The target, the N-terminal part of a bacterial MaoC-like dehydratase domain-containing protein: MPLRAKVEGPVMVFEEMEVGAEMPELRVAFDEDMQGRFLAALKEENPWYSRESPWGGPITYHPLLDDAPMEATMHRFQYPFGFVHAMQETQFINPLPLGKPARITTKVADKYEKRGRGYIVIESLIVDEDGVEIMRTRNHAMIEDERVRKAAGLGLLHVPISSAAKPNKGGTGEDKP

The starting design, a 66-residue minibinder: MSEKVAEELIEALVQSFLAKLRAEHIIKSITVRIIYGPDGSIREVIVIIHFDDPEREYRLIFNFPR

This is the structural model for those sequences.
Amino acid sequence: MPLRAKVEGPVMVFEEMEVGAEMPELRVAFDEDMQGRFLAALKEENPWYSRESPWGGPITYHPLLDDAPMEATMHRFQYPFGFVHAMQETQFINPLPLGKPARITTKVADKYEKRGRGYIVIESLIVDEDGVEIMRTRNHAMIEDERVRKAAGLGLLHVPISSAAKPNKGGTGEDKP
Amino acid sequence: MSEKVAEELIEALVQSFLAKLRAEHIIKSITVRIIYGPDGSIREVIVIIHFDDPEREYRLIFNFPR
């Protein structure tokens, strides 16, 4: 997986996350071999991704870039156990030619509380080497749930708040809160 | 640019994103919202994808110049 991230760093704590905090920049280029594996697994046959497109030559399979906020975040932070990807908003701007290098800049764009849950909005902007904006995507992750915190404070649950270096199935925080 | 060509491009891009989303989720419904400018031109198309988990949502956004 091209977006597999490092796991070393502090666990995100909702109250400590600051709007504007930046993740390390990522540099990506999808070549024919790497992209082809994803296309084959998905049975994606659109010729835009291997031969030609309305923009000329083949282009990058943009859905693969949706993981950018999480991958970049994992280069600085660890997600807490039980986190949930609640929403993703992706803006397609321009095609990225296949193989063309791009930079991904990522930041905490917003944070909010809703029904006792704390959400962090992490935004990535993908820009090619010529400064052309390619795609902007925002991931809303629930990283704190007041109901779990209250139960842990009452001694009803043993919840490890800070993670040891053993993430389970990375990115599977779809547990029902 | 031709509205028909733009519509065809958006449809193909939407299908590309749907292919990946279907591999990871059960899609329950899709809503399309179109936002118009004061002159009646299309400024934004928002494709909202609803999953079987009501707490989850995906939005795909296309903007048009002007």

All structures and binding effects described here were computed rather than measured, so however plausible, they remain predictions.

The starting binder met the target with a helix and a strand. Along its first helix, Leu9, Ala12 and Leu13 gathered around target Trp48, Ser16 hydrogen-bonded to target Tyr49, and Phe17 rested against target His62, Pro63 and Thr90. Its third strand paired with target residues 86 to 92 through backbone hydrogen bonds, with Tyr58 reaching to target Asp66 and Thr90. In the preceding binder loop, Glu55 formed salt bridges with target Arg115 and Arg117.

Each variant was made from the best design so far, called the baseline. Substitutions always refer to the binder.

## Arg56Glu and Leu60His

Together, Arg56Glu and Leu60His were predicted to diminish binding greatly. Arg56 had hydrogen-bonded to the backbone of target His85, whereas glutamate found no steady partner. Leu60 had rested on target Thr90; histidine hydrogen-bonded to target Asp66 and Thr90 and touched Gln88, but with the binder in a different pose. The new polar contacts apparently did not make up for the arrangement they replaced.

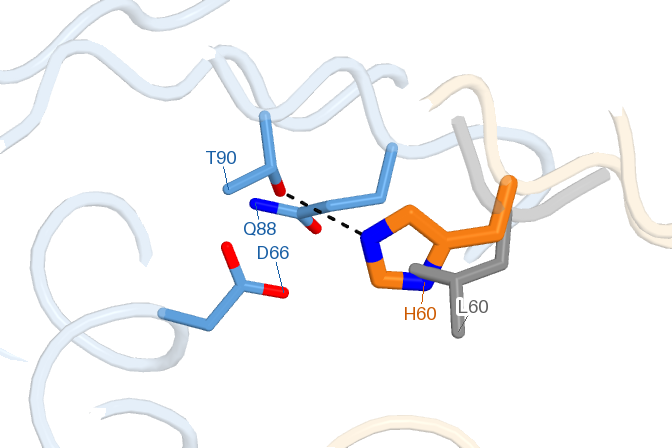
Leu60His near target Asp66, Gln88 and Thr90, with the old binder laid onto the new pose, the old side chain gray, the new one orange and target residues blue. Here and below, any dashes link polar atoms that lie close in one sampled model; the text counts only contacts that most of the models share.

## Ala12Leu and Leu18Ile

Predicted affinity rose with Ala12Leu and Leu18Ile. Alanine had reached only target Trp48, while the longer leucine also met Asn46 and Tyr49. Nearby, binder Met1 and Val5 settled onto the target's Pro54–Trp55 loop, although a few contacts lapsed, including the salt bridge to target Arg115.

Position 18 had no steady target contact before or after, so fuller hydrophobic packing at 12 is the likelier explanation, though it was not tested alone. Both substitutions entered the baseline.

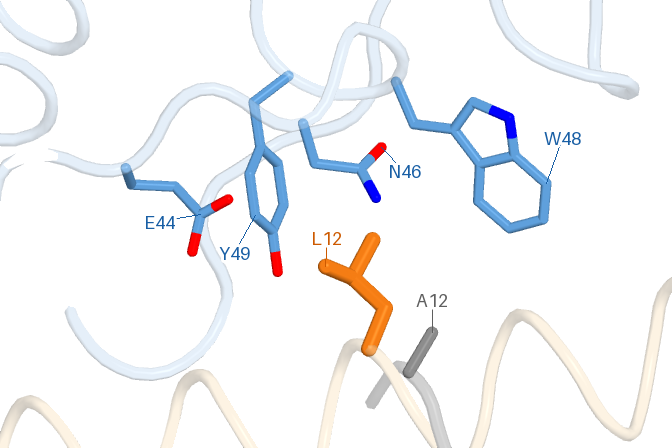
Ala12Leu beside target Glu44, Asn46, Trp48 and Tyr49.

## Leu12Lys and Glu57Met

The calculation strongly disfavored Leu12Lys with Glu57Met. Lysine kept only target Trp48 of leucine's three partners, and binder Met1 and Val5 left the target loop. Methionine at 57 preserved the backbone hydrogen bonds to target Ala86 and Gln88 and the contact with Met87. The visible damage thus lay along the helix, suggesting that a charged side chain is a poor replacement for leucine on this aromatic patch.

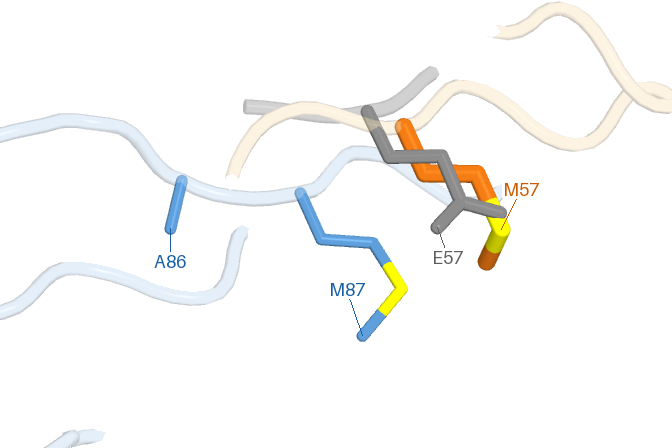
Glu57Met with target Ala86 and Met87.

## Glu8Ser and Leu13Phe

The variant carrying Glu8Ser and Leu13Phe underperformed in silico. Serine touched target Trp48, as glutamate had. Phenylalanine kept leucine's contacts with target His62 and Phe92 and added Tyr49 and Ile59, so the contacts do not explain the decline. The ring may have crowded the site, or serine may have supported the helix less well.

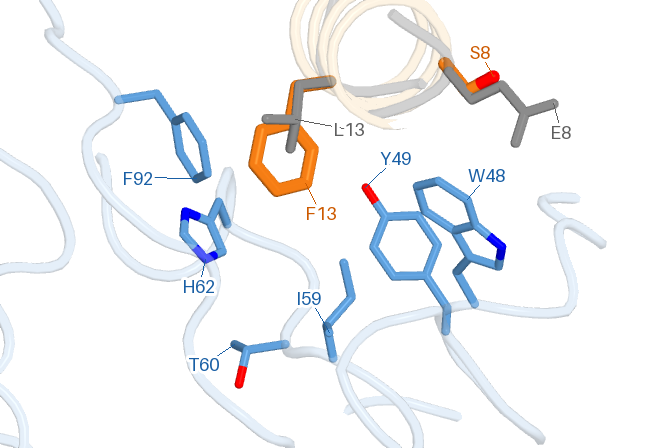
Leu13Phe and Glu8Ser among target Trp48, Tyr49, Ile59, His62 and Phe92.

## Leu12Ala and Leu60Ala

Predicted affinity fell steeply with Leu12Ala and Leu60Ala. The binder could no longer be placed reliably, leaving no new contacts to interpret. In the baseline, Leu12 had covered target Asn46, Trp48 and Tyr49, and Leu60 had lain against target Thr90. Trimming both to methyl groups probably removed support from the helix and the strand at once.

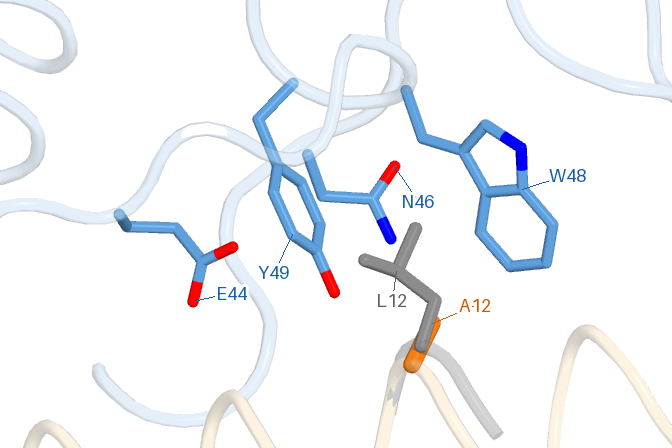
Leu12Ala with target Glu44, Asn46, Trp48 and Tyr49.

## Val5Thr and Glu55Val

Pairing Val5Thr with Glu55Val was predicted to be harmful. Threonine, similar to valine in shape, stayed against target Pro54 and Trp55 but brought a hydroxyl to a largely nonpolar surface. Valine at 55 gave up the salt bridge to target Arg117 and only grazed Ala86. Either mismatch in polarity could have contributed.

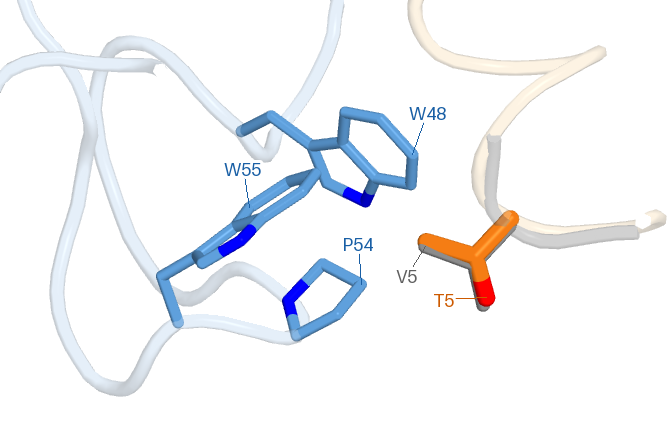
Val5Thr next to target Trp48, Pro54 and Trp55.

## Leu12Ser and Arg56Gln

Leu12Ser combined with Arg56Gln was disfavored by the calculation. Glutamine maintained arginine's hydrogen bond to the backbone of target His85. Serine, however, reached only target Trp48, and binder Met1 and Val5 again lost their hold on the target loop. Alanine and lysine had shown the same pattern, which suggests that Leu12 helped seat the whole beginning of the helix.

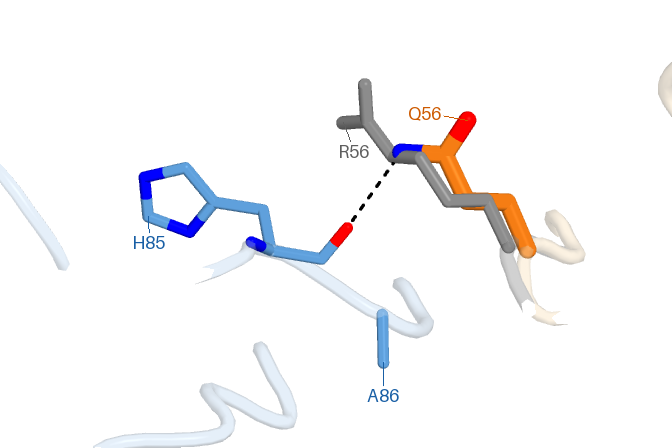
Arg56Gln alongside target His85 and Ala86.

## Val5Ala and Phe62Tyr

With Val5Ala and Phe62Tyr, the design underperformed by a wide margin in silico. Alanine still touched target Pro54 but no longer reached Trp55. Tyrosine lay against target Phe92, just as phenylalanine had. One lost contact seems a thin explanation for so large a drop; the added hydroxyl may also have been costly in nonpolar surroundings.

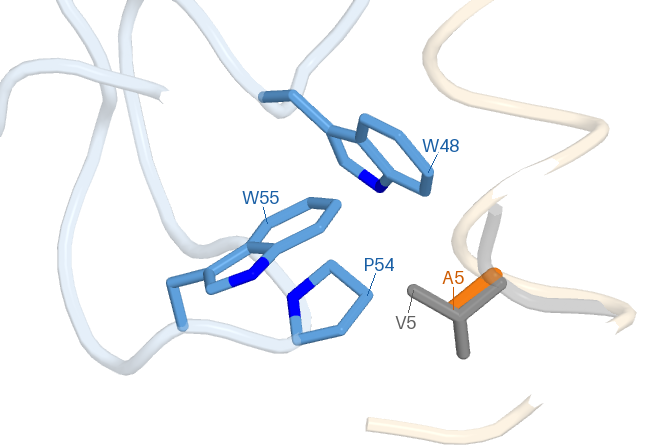
Val5Ala near target Trp48, Pro54 and Trp55.

## Leu12Phe and Leu60Phe

Introducing Leu12Phe and Leu60Phe was predicted to be very harmful. No dependable binding arrangement emerged, so the fate of the leucines' contacts around target Trp48 and Thr90 is unclear. Since paired alanines had also fared badly, size and shape probably mattered at one or both positions: a rigid ring need not fit where a branched leucine does.

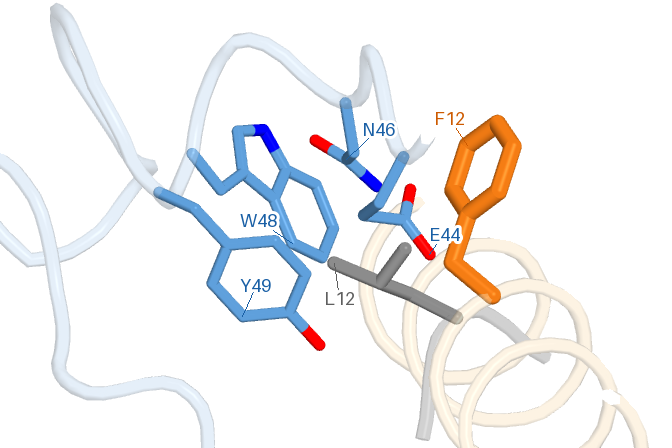
Leu12Phe with target Glu44, Asn46, Trp48 and Tyr49.

## Met1Leu and Asn63Arg

Met1Leu and Asn63Arg were predicted to be harmless but brought no clear gain, and the baseline stood. Leucine took over methionine's contact with target Trp55. Arginine kept asparagine's hydrogen bond to target Gln91 and also leaned against that residue. These two ends of the interface seemed to accept replacements able to do the same job.

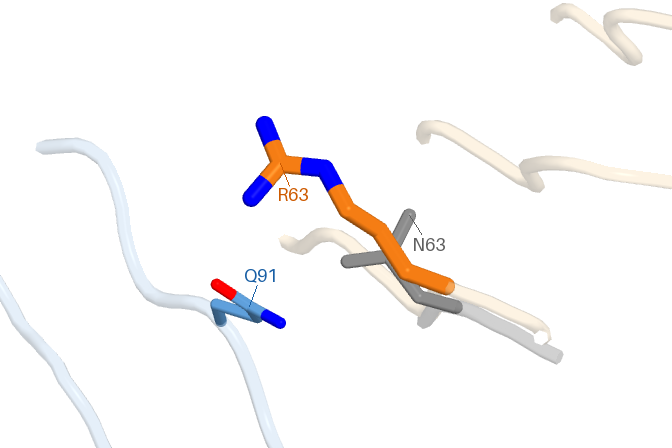
Asn63Arg beside target Gln91.

## Glu55Gln and Arg56Lys

Predicted affinity held about steady with Glu55Gln and Arg56Lys, and neither was carried forward. Glutamine replaced the salt bridge to target Arg117 with a hydrogen bond. Lysine lost the bond to the backbone of target His85 and rested on Ala86 instead. A neutral polar partner for target Arg117 therefore appeared sufficient, at least in this pairing.

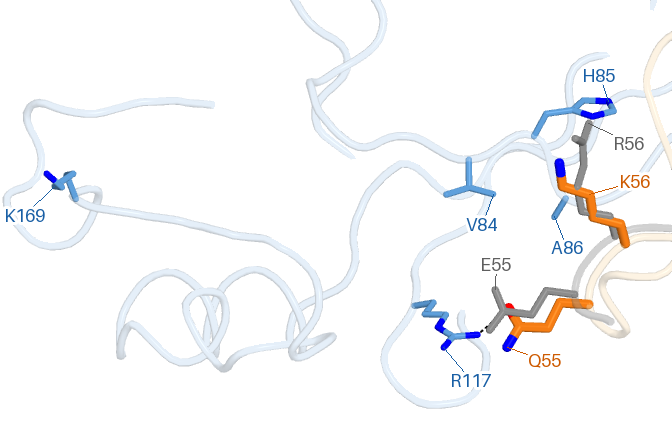
Arg56Lys and Glu55Gln near target His85, Ala86 and Arg117.

## Phe17Leu and Arg56Leu

The combination of Phe17Leu and Arg56Leu was predicted to diminish binding sharply. Phe17 had sat against target His62, Pro63, Asp66 and Thr90; leucine merely brushed the first three, and binder Tyr58 stopped packing against target Thr90. Leu56 exchanged the hydrogen bond to target His85 for contact with Ala86. Lysine had made that same exchange without evident cost, which points to the missing ring at 17 as the likelier problem.

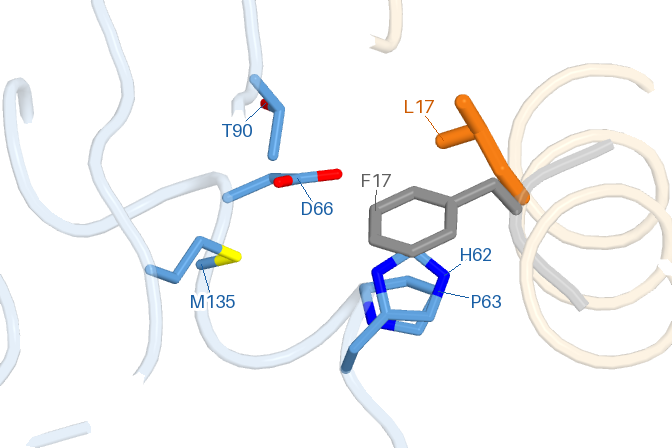
Phe17Leu among target His62, Pro63, Asp66, Thr90 and Met135.

## Val5Trp and Arg56Tyr

The Val5Trp and Arg56Tyr variant roughly matched the baseline in silico and was not kept. Tryptophan added target Trp48 to valine's partners, while binder Met1 moved from target Trp55 to Phe92. Tyrosine hydrogen-bonded to target His85 and spread over Ala86 and Met87. Both positions evidently had room for large rings, but touching more of the target brought no net predicted benefit.

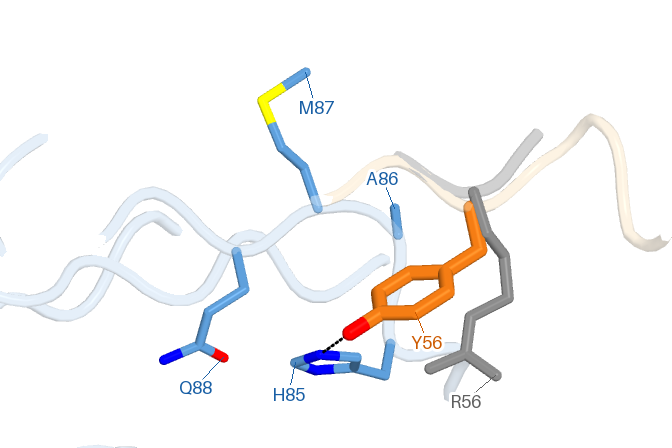
Arg56Tyr along target His85, Ala86, Met87 and Gln88.

## Phe17Trp and His25Tyr

The design with Phe17Trp and His25Tyr outperformed the baseline in silico. Tryptophan retained the contacts with target His62, Pro63, Asp66 and Thr90, extended to Met135, and hydrogen-bonded to Asp66. Its indole offers both a broad face and an NH donor, a plausible match for a pocket that mixes nonpolar surface with a carboxylate.

Neither residue at 25 made steady contact with the target, although an indirect contribution cannot be excluded. Both substitutions joined the baseline.

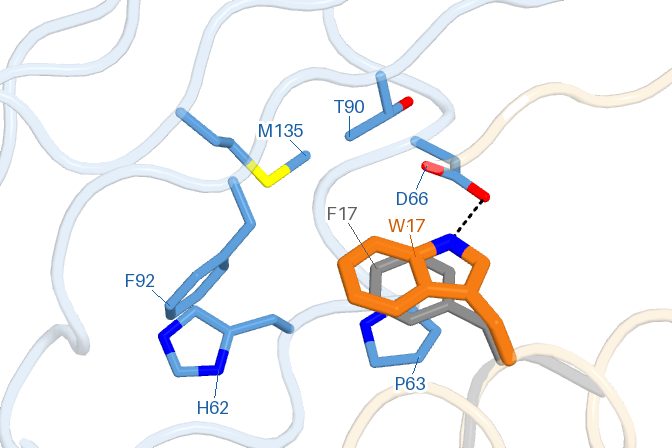
Phe17Trp among target His62, Pro63, Asp66, Thr90, Phe92 and Met135.

## Leu9Tyr and Trp17Met

Leu9Tyr with Trp17Met was heavily disfavored by the calculation. Tyrosine kept leucine's contacts with target Trp48, Trp55 and Pro95, trading Phe92 for Ile59. Methionine touched only target Pro63 and Asp66 and lacked the indole's hydrogen bond. Binder Tyr58 also lost its grip on target Thr90. New interactions, including a salt bridge from binder Lys20 to target Asp66, apparently could not compensate.

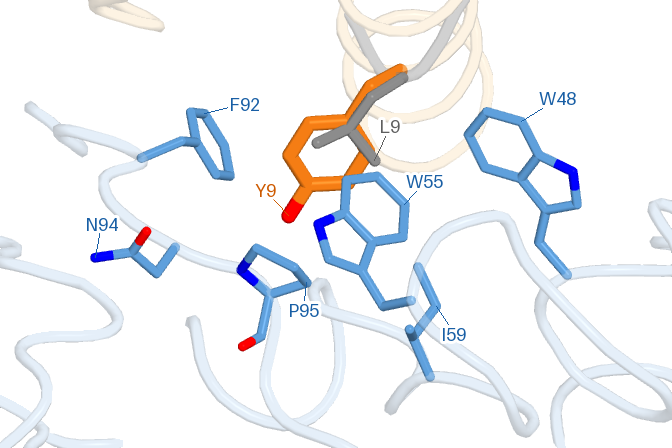
Leu9Tyr surrounded by target Trp48, Trp55, Ile59, Phe92 and Pro95.

## Glu8Arg and Trp17Met

When Glu8Arg accompanied Trp17Met, predicted affinity fell far below the baseline. Position 8 stayed against target Trp48 despite the reversed charge. Methionine again gave up target His62, Thr90 and Met135, along with the hydrogen bond to Asp66. Two large losses sharing Trp17Met suggest that a flexible chain cannot stand in for the ring, though neither variant isolated it.

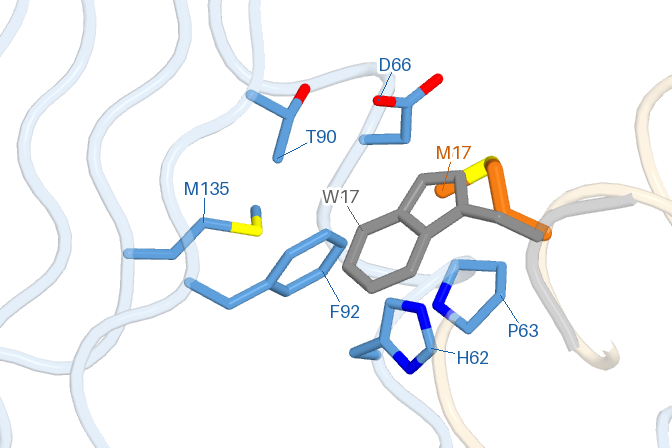
Trp17Met with target His62, Pro63, Asp66, Thr90, Phe92 and Met135.

## Tyr58Phe and Phe62Asp

Tyr58Phe and Phe62Asp together were predicted to be severely harmful. Without its hydroxyl, residue 58 lost the hydrogen bonds to target Asp66 and Thr90 and lay against His85, Met87 and Gln88. Binder Trp17 also lost packing against target His62, Asp66 and Thr90, hinting that the two aromatic residues support each other. Aspartate at 62 scarcely reached target Phe92, where a ring had rested before. Either change could account for much of the drop.

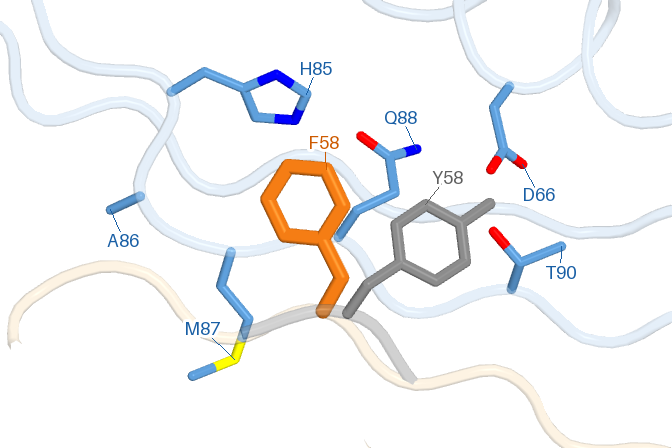
Tyr58Phe near target Asp66, His85, Met87, Gln88 and Thr90.

## What the target wants

The best design overall carried Ala12Leu, Phe17Trp, Leu18Ile and His25Tyr. It outperformed the starting design in silico, and its interface was predicted with confidence.

Its sequence: MSEKVAEELIELLVQSWIAKLRAEYIIKSITVRIIYGPDGSIREVIVIIHFDDPEREYRLIFNFPR

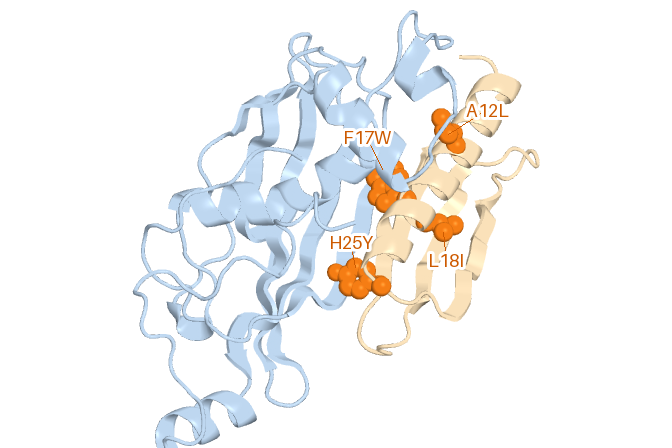
The whole final complex, with the target pale blue, the binder pale orange and the side chains that differ from the start as orange spheres.

Because substitutions came in pairs, the preferences of single positions are inferences. On the binder's helix, the predictions favor leucine at 12 against target Trp48 and Tyr49, over a small or charged residue. They favor an aromatic ring at 17, especially tryptophan, which can also hydrogen-bond to target Asp66; variants with leucine or methionine there fared much worse. Nonpolar binder residues at 5, 9 and 13 complete this face, with valine or tryptophan accepted at 5.

On the binder's strand, the predictions favor keeping the backbone pairing through 57, 59 and 61, Tyr58 with its hydroxyl toward target Asp66 and Thr90, Leu60 against target Thr90, and Phe62 against target Phe92. Binder positions 1, 56 and 63 appear more forgiving, and 55 seems best left as a polar partner for target Arg117. The changes to avoid, by these predictions, are shrinking the main hydrophobic side chains, putting polar groups at 60 or 62, and adding bulk at 12, 13 or 60 on the assumption that more contact must help.